# Residue replacements in an antibody Fv modelled against a bacterial toxin

Target, a bacterial toxin: MQKVDFNDVMVAINRGNILDIVHHPQRKKYPNQRIFIIQINQYAYLVPFIEDEEKIFLKTIYPSRKATKDYIINK

Starting Fv, with heavy chain (HC) and light chain (LC) each numbered sequentially: VH: EVQLVESGGGLVQPGRSLRLSCAASGFTISESSMHWARQVPGKGLEWVSGISAEGDITEYADSVKGRFAMSRDNAKNSLYLEMNSLRTEDTALYYCAKTREFDISSIPLGLGVWGQGTTVTVSS VL: DIQMTQSPSSLSASVGDRVTITCRASQSIENRLSWYQQKPGKAPKLLINSYILLFSGVPPWFSGSGSGTDFTLTISSLQPEDFATYYCQQLQGPIATFGQGTKVEIK

Predicted structure:
């Protein structure tokens, strides 16, 4: 079973396959964190990140059935 | 605090030379692509030159190629622009700027940090 | 050489208006286009990174779209603080090119 890694994320971003960018739903706990919603192979992945003036720091990658439904299937 | 501060501007006659400096603080200058841009007051932005993060590739706008030389000094965390054979058309406010990148790649995302600029006036 | 052409060069608008600024590249730049805002006497401020990413702290009424050669910056509801000049820019490695700018003025 292939796992999606950050190289796959960077390829998807480079191709413009960003479906949305949202704030972390726990705004009190993560006030400065946003989430890329990225399409890879017809599936949506959430990639939380933080940023400063110099860089965007990617935190992790997880697949999302809900985002796949909302952004890809029900589009 | 991430900051870029330009200096070295002034009034100079056509055909003369001038050296601009850009001092960086809050980050290491060799970790990002660095750029010079300029702007005539009331006019648009013009890219002048860029240097890769590794420092091995420099590129110049056609209007300055052969006359300007960009370099950096990692020990002083500073960027330089040597401007030779100056023309009245080179009169402008000169900015230095730093790219943003993803933490896992060197793909530039845009010029995220800018200095305040230093003014160069080339006039008889 | 890649040339960037913005349209319009200037426009007048009222608070609350939807404003659309376009940028055309002379050849495909894929998603390597950024947008900047500049107010008089200030350095440019990055609004949209390459790959259609809003810079942190940019208001949600800004958006970017497009790929290849044709790109659009949209201000869905113009605010008083949004009267400024806007630039597109392509950036690939150590090479960049700005558009000529679009001045957004109060009507």
């Amino acid at each position: 079973m292939q796992k999606v890694d950050f190289n796959d994320v960077m390829v998807a971003i480079n191709r413009g396959n960003i479906l949305d960018i949202v704030h972390h739903p726990q705004r009190k706990k993560y006030p400065n964190q946003r989430i890329f919603i990225i399409q890879i192979n017809q599936y949506a992945y959430l990639v939380p990140f933080i940023e400063d003036e110099e860089k965007i720091f990617l935190k992790t990658i997880y697949p999302s059935r809900k985002a796949t439904k909302d952004y890809i299937i029900n589009k | 605090e991430v900051q870029l501060v330009e200096s070295g501007g002034g009034l100079v006659q056509p055909g003369r030379s001038l050296r601009l400096s850009c001092a960086a603080s809050g980050f290491t200058i060799s970790e990002s692509s660095m750029h010079w841009a300029r702007q005539v007051p009331g006019k648009g932005l013009e890219w002048v030159s860029g240097i890769s993060a590794e420092g091995d590739i420099t590129e110049y706008a056609d209007s300055v190629k052969g006359r300007f030389a960009m370099s950096r000094d990692n020990a002083k965390n500073s960027l330089y622009l040597e401007m030779n054979s100056l023309r009245t058309e080179d009169t402008a406010l000169y900015y230095c700027a730093k790219t943003r990148e993803f933490d896992i790649s060197s793909i530039p995302l845009g010029l995220g940090v800018w200095g305040q600029g230093t003014t160069v006036t080339v006039s008889s | 050489d890649i040339q960037m052409t913005q349209s319009p060069s200037s426009l007048s608008a009222s608070v609350g208006d939807r404003v659309t600024i376009t940028c055309r590249a002379s050849q495909s730049i894929e998603n390597r286009l950024s947008w900047y805002q500049q107010k008089p006497g200030k350095a440019p401020k990055l609004l949209i990174n390459s790959y259609i990413l809003l810079f942190s702290g940019v208001p949600p009424w800004f958006s970017g779209s497009g790929s290849g050669t044709d790109f659009t910056l949209t201000i869905s509801s113009l605010q008083p603080e949004d009267f400024a000049t806007y630039y597109c820019q392509q950036l690939q490695g150590p090479i960049a090119t700005f558009g000529q700018g679009t001045k957004v003025e109060i009507k």

All structures and changes in binding were computational predictions, and none was checked by experiment.

## HC F102L and LC F55Y

In terms of binding the target, HC F102L with LC F55Y presumably made the candidate far inferior to the template, the starting Fv. HC F102, in CDR-H3, had rested against a hydrophobic patch of target M10, I13, F36, I56 and L58, whereas LC F55, in CDR-L2, made only marginal contact. The candidate could not be placed reliably. Leucine may have underfilled the patch, although neither replacement was tested alone.

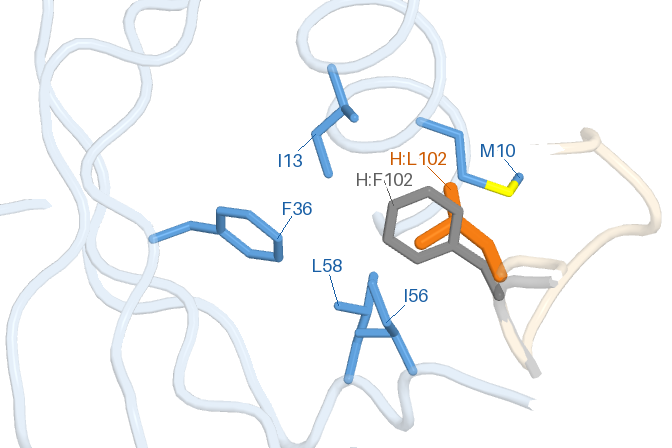
HC F102L is shown with the old side chain in gray, the new in orange, and target M10, I13, F36, I56 and L58 in blue. The close-ups each come from a single predicted structure, whose polar contacts are dashed; the text follows the consensus of the predictions, so the two can differ.

## HC I104V and LC F55R

The predicted outcome of HC I104V with LC F55R was improved engagement of the target. In CDR-H3, the smaller valine kept isoleucine's contacts with target F6, M10 and L58. LC R55 added a hydrogen bond to the backbone of target E53, and its positive charge plausibly suited that acidic loop. Meanwhile, LC Y51 shifted from target N14 to G16. This candidate became the template.

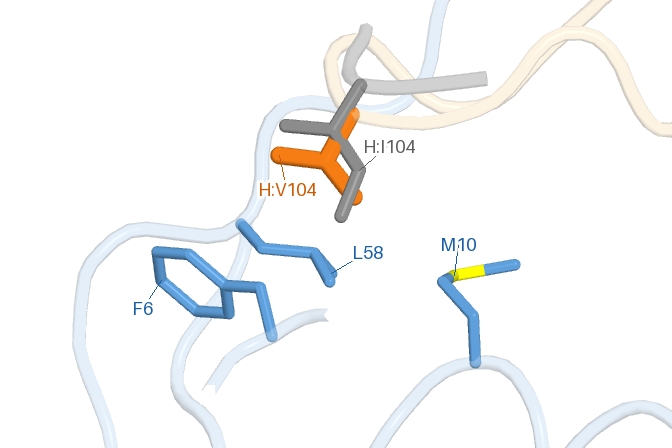
HC I104V is shown beside target F6, M10 and L58.

## HC K98G

Applied to this template, HC K98G was predicted to be highly detrimental to binding. The lysine, at the base of CDR-H3, had formed a salt bridge with target E54, and without it no dependable complex emerged. Glycine removed that charge pairing and may also have loosened the loop.

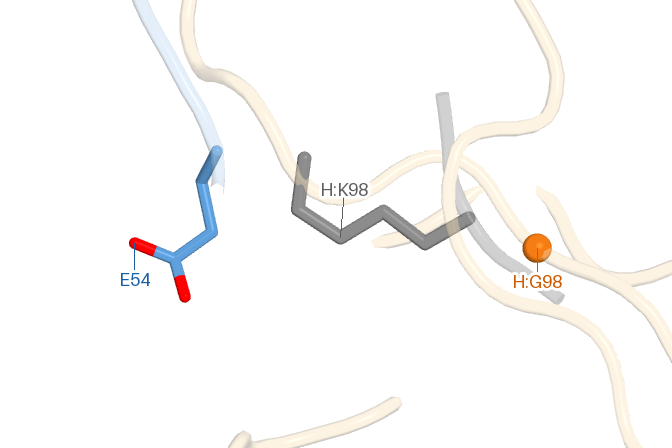
HC K98G is shown beside target E54.

## LC R32Y and LC P94S

As a result of LC R32Y and LC P94S, predicted affinity was lost. LC position 32, in CDR-L1, only grazed target N14 with either side chain, and LC position 94, in CDR-L3, never made stable contact. A backbone hydrogen bond from LC S56 to target E51 disappeared, suggesting an indirect effect that the local contacts did not explain.

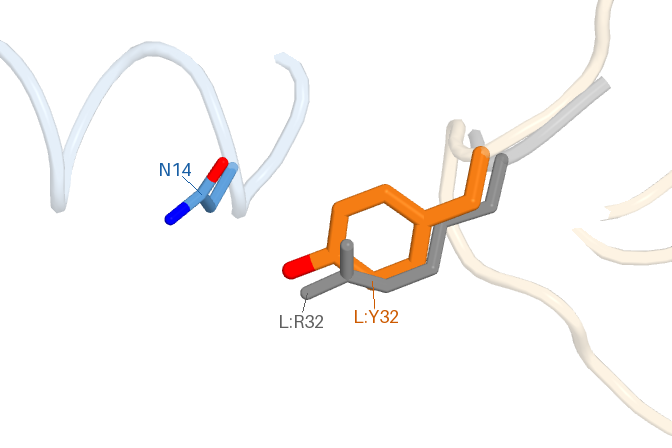
LC R32Y is shown beside target N14.

## HC D103V and LC R55N

HC D103V with LC R55N presumably left the candidate a far poorer binder than the template. In CDR-H3, valine kept the backbone pairing with target I56 and the contact with F57, and added K55, but lacked aspartate's hydrogen bond to the L58 backbone. LC N55 gave up the bond to target E53, and LC S56 lost its bond to E51. Weaker attachment to this acidic stretch may have contributed.

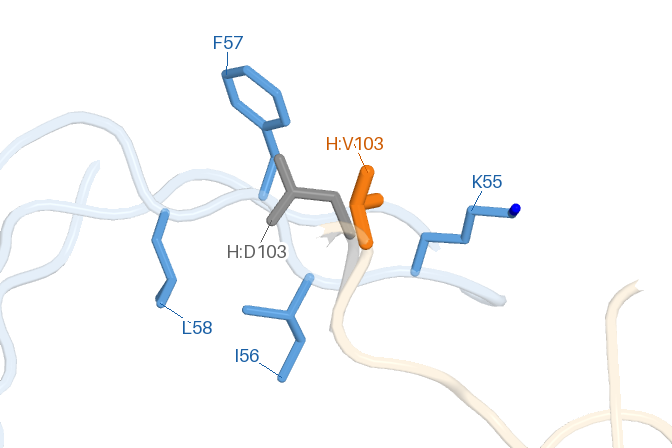
HC D103V is shown beside target K55, I56, F57 and L58.

## HC F27K and HC K98S

For engagement of the target, the computed outcome of HC F27K with HC K98S was a loss. The new lysine in CDR-H1 lay against target E54, which phenylalanine had only brushed, but HC S98 lost the salt bridge to that residue. A lysine nearby apparently could not stand in for HC K98.

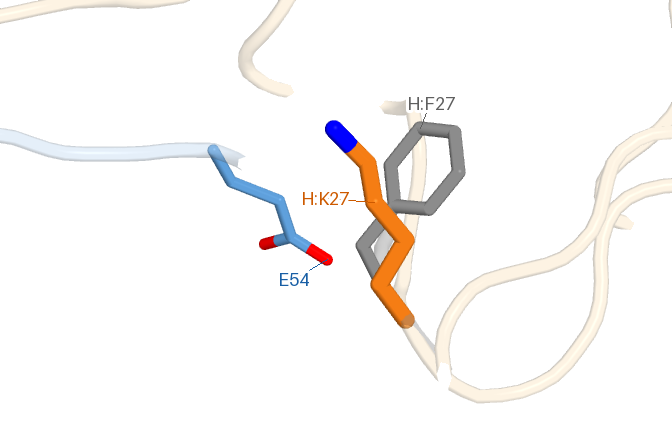
HC F27K is shown beside target E54.

## HC L109G and HC G112L

Together, HC L109G and HC G112L were predicted to be very harmful to binding. Within CDR-H3, HC L109 had covered target I56, while HC G112 lay just within reach of E53. The candidate's position on the target was uncertain. Either the lost hydrophobic cover or added bulk at the glycine could have been responsible.

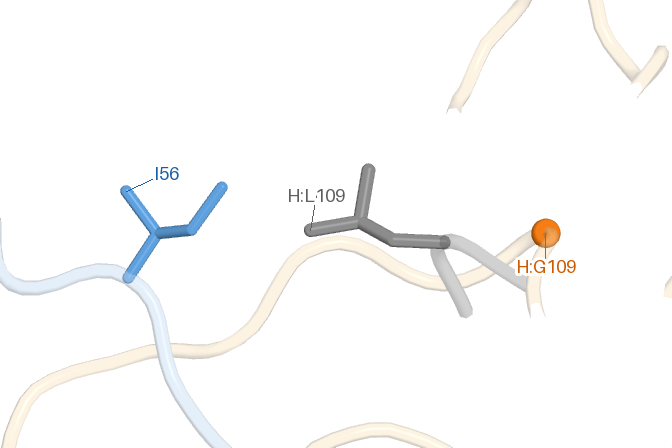
HC L109G is shown beside target I56, with the variant superimposed on the template's pose.

## HC T99I and HC D103E

With HC T99I and HC D103E, predicted affinity was essentially neither gained nor lost. HC position 99 stayed peripheral to target E54. HC E103 kept the contacts with target I56 and F57 and reached K55, but dropped the hydrogen bond to L58. That bond therefore seemed dispensable, at least with an acidic side chain retained. The template was unchanged.

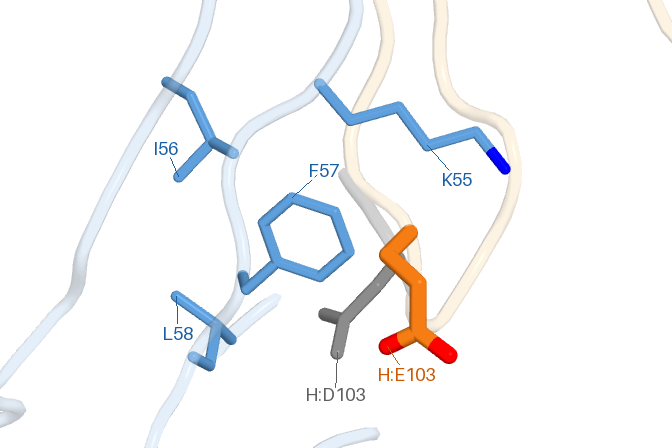
HC D103E is shown beside target K55, I56, F57 and L58.

## HC E101T

In terms of binding, HC E101T presumably made the candidate far superior to the template. Both side chains left this CDR-H3 residue paired, backbone to backbone, with target E54 and I56, so the direct contacts did not explain the gain. Threonine probably relieved repulsion from the target's acidic E51 to E54 stretch, and its branched side chain may have favored an extended backbone. Elsewhere, HC E31 formed a salt bridge with target K55, and LC Y51 returned to I13 and N14. The replacement was carried forward.

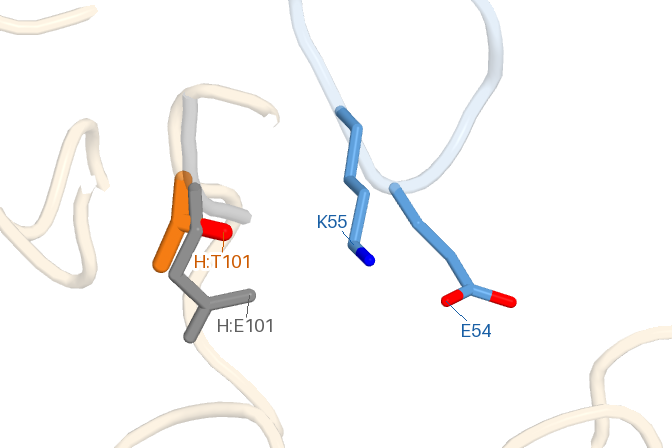
HC E101T is shown beside target E54 and K55.

## HC D103F and HC I107Y

The predicted outcome of HC D103F with HC I107Y was a large loss of engagement. HC F103 held target I56 and F57 but not L58. HC Y107, also in CDR-H3, added a hydrogen bond to target N14, as did LC E30 and LC N31. However, HC F102 lost target F36, and LC Y51 left I13 and N14. The new polar contacts apparently did not offset the disturbed packing.

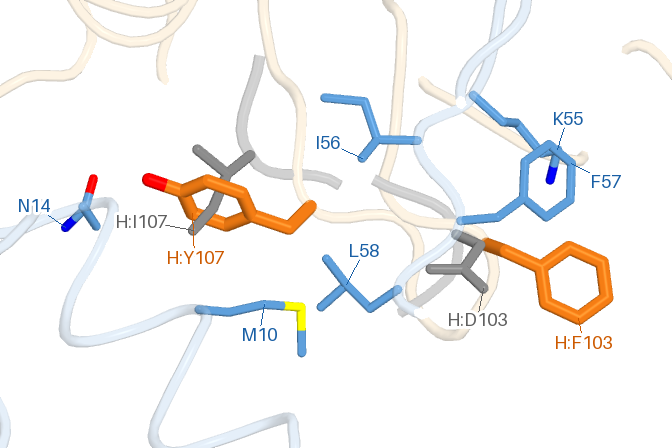
HC D103F and HC I107Y are shown beside target M10, N14, K55, I56, F57 and L58.

## HC S105T and LC I52L

HC S105T combined with LC I52L was predicted to be detrimental to binding. Threonine touched target M10 from CDR-H3 as serine had, and LC position 52, in CDR-L2, remained without lasting contact. HC I107 lost target N14, but the contacts otherwise offered little explanation.

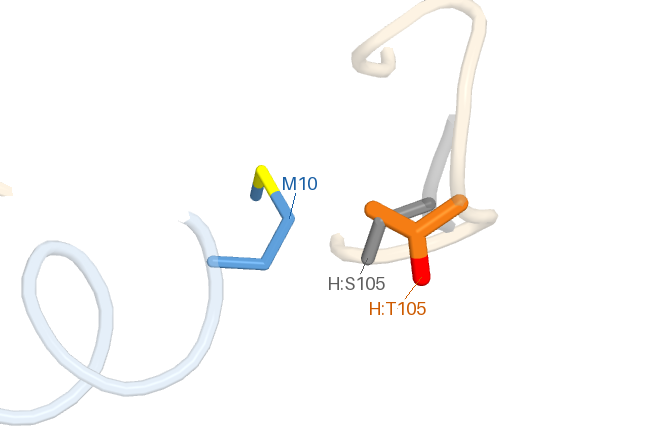
HC S105T is shown beside target M10.

## HC S105F and HC L109N

As a result of HC S105F and HC L109N, much predicted affinity was lost. The original residues had contacted target M10 and I56, respectively, and the candidate yielded no trustworthy binding geometry. Phenylalanine may have crowded the target helix, while asparagine, like glycine earlier, would have offered I56 little hydrophobic surface.

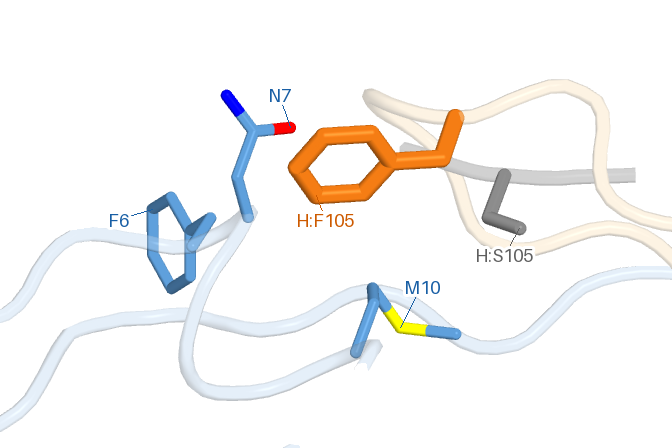
HC S105F is shown beside target F6, N7 and M10.

## HC F102M and LC S56T

HC F102M with LC S56T presumably made binding far inferior to that of the template. HC F102 had occupied the hydrophobic patch and LC S56 had lain against target E51, but the new complex could not be modelled reliably. As with leucine, the result suggested a need for the aromatic ring, although a second replacement again prevented firm attribution.

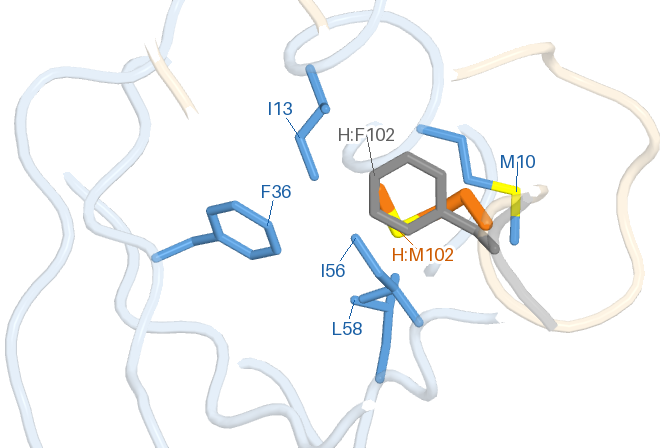
HC F102M is shown beside target M10, I13, F36, I56 and L58.

## HC F27N and HC R100S

The modelled outcome of HC F27N with HC R100S was weaker engagement. HC R100, in CDR-H3, had formed a salt bridge with target E51 and hydrogen bonds to the backbone of D52 and E53. Serine kept only the contact with E54, and HC L109 lost target I56. A new hydrogen bond from HC N27 to target E54 apparently did not compensate.

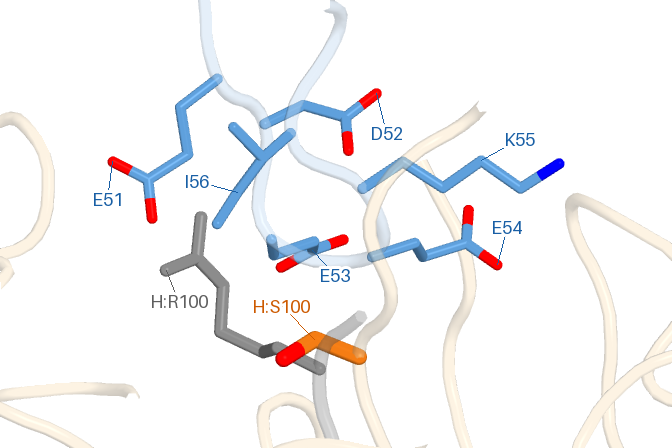
HC R100S is shown beside target E51 through I56.

## HC D103F and LC L53F

Applied together, HC D103F and LC L53F were predicted to impair binding. HC F103 contacted target K55, I56 and F57 but again missed L58. In CDR-L2, LC F53 kept target I21 and F36 and exchanged F49 for I18 and I56, while HC V104 lost target F6. Either the added bulk or the missing acidic group could have outweighed the new contacts.

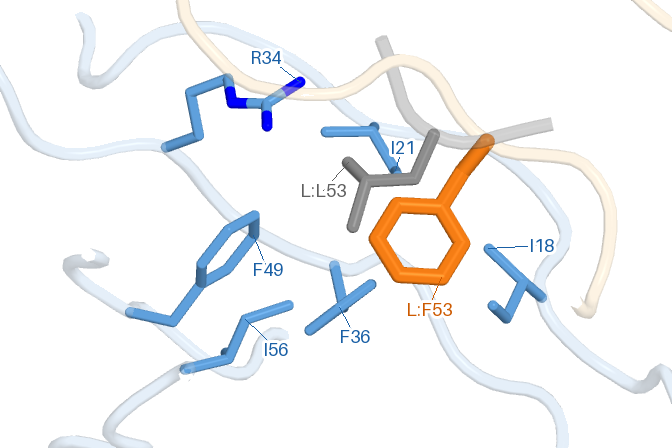
LC L53F is shown beside target I18, I21, R34, F36, F49 and I56.

## LC I52F and LC L53V

With LC I52F and LC L53V, predicted affinity was gained. LC F52 made no persistent target contact, and LC V53 kept target I21 and F36 while releasing F49. HC R100 packed closer to target E51, and HC V104 regained L58. The pair may have let the neighboring loops settle better, though their contributions could not be separated. Both entered the template.

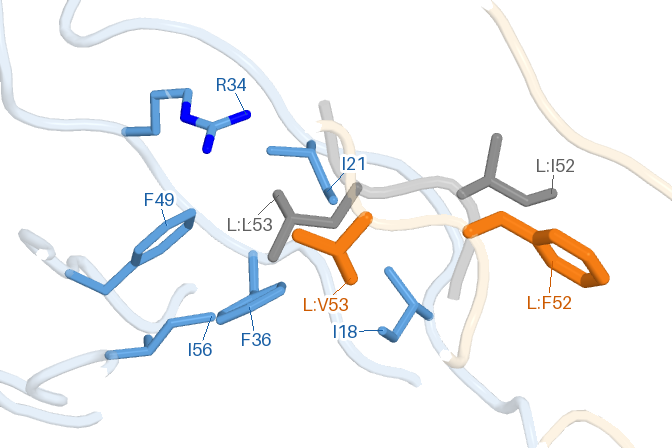
LC L53V and LC I52F are shown with target I18, I21, R34, F36, F49 and I56.

## HC D103E and LC V53I

In terms of binding, HC D103E with LC V53I presumably made the candidate superior to the template. Glutamate again traded the bond to target L58 for contact with K55. LC I53 added target I18 to I21 and F36, and LC N31 bonded to the N14 backbone, although HC S105 lost target M10. Because HC D103E had earlier appeared in a neutral pair, isoleucine's fit was the likelier, though unproven, cause. Both replacements were retained.

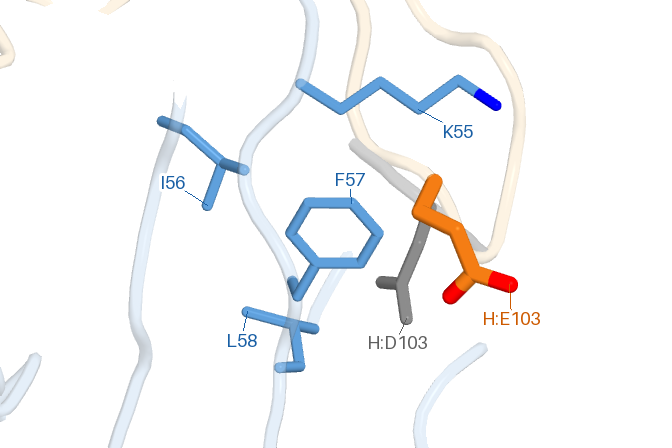
HC D103E is shown beside target K55, I56, F57 and L58.

## HC E103V and HC G112E

The computed outcome of HC E103V with HC G112E was a severe loss of engagement. HC E103 had contacted target K55, I56 and F57, and HC G112 had skirted E53, but the candidate had no well-defined placement. The pair removed an acid from beside a target lysine and introduced one near the acidic loop, both plausibly unfavorable.

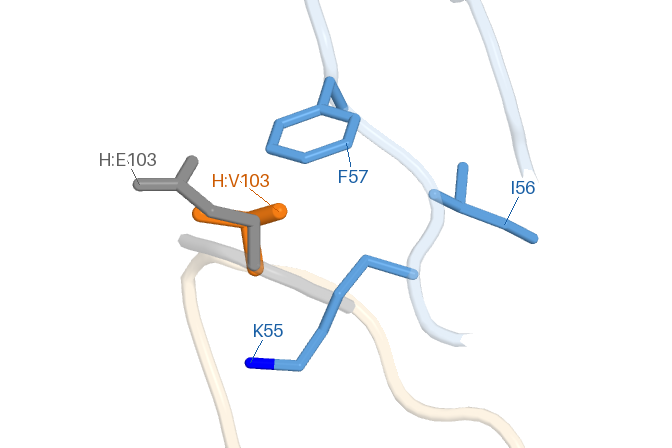
HC E103V is shown beside target K55, I56 and F57.

## Final design and target preferences

The best design carried HC E101T, D103E and I104V with LC I52F, L53I and F55R. It was predicted to bind far better than the starting Fv, through a confidently modelled interface.

Final sequence: VH: EVQLVESGGGLVQPGRSLRLSCAASGFTISESSMHWARQVPGKGLEWVSGISAEGDITEYADSVKGRFAMSRDNAKNSLYLEMNSLRTEDTALYYCAKTRTFEVSSIPLGLGVWGQGTTVTVSS VL: DIQMTQSPSSLSASVGDRVTITCRASQSIENRLSWYQQKPGKAPKLLINSYFILRSGVPPWFSGSGSGTDFTLTISSLQPEDFATYYCQQLQGPIATFGQGTKVEIK

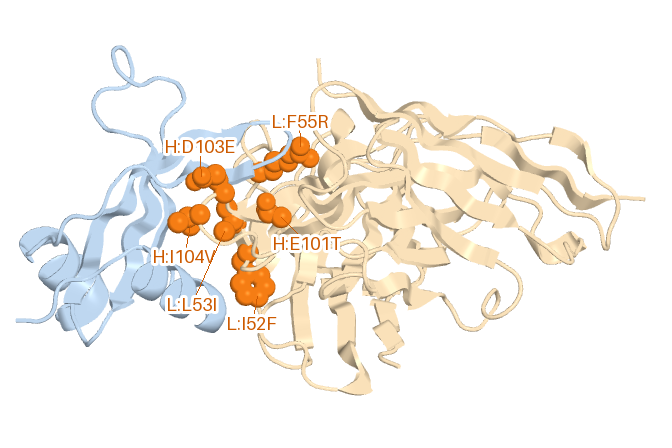
The final complex is shown with the target in pale blue, the binder in pale orange and side chains differing from the start as orange spheres.

The predictions favored positive charge facing target E51 to E54, supplied by HC K98, HC R100 and LC R55. Where CDR-H3 paired with the target backbone at E54 and I56, they favored neutral threonine over glutamate at HC 101, the only gain traced to a single replacement. At HC 103, beside target K55, either acidic residue was accommodated.

On the hydrophobic surface, the favored designs kept aromatic HC F102 against target M10, I13, F36, I56 and L58, and HC L109 over I56. Branched aliphatic residues suited the flanks, with HC V104 at target F6, M10 and L58, and LC I53 at I18, I21 and F36. The rest of CDR-L2 held target N14 through LC Y51, and R34 and E51 through the backbone of LC L54 and LC S56.

The predictions argued against removing the basic anchors, replacing HC F102 or HC L109, putting hydrophobic residues at HC 103, and enlarging HC S105 or HC G112. Apart from HC K98G, these warnings came from paired replacements and were correspondingly less certain.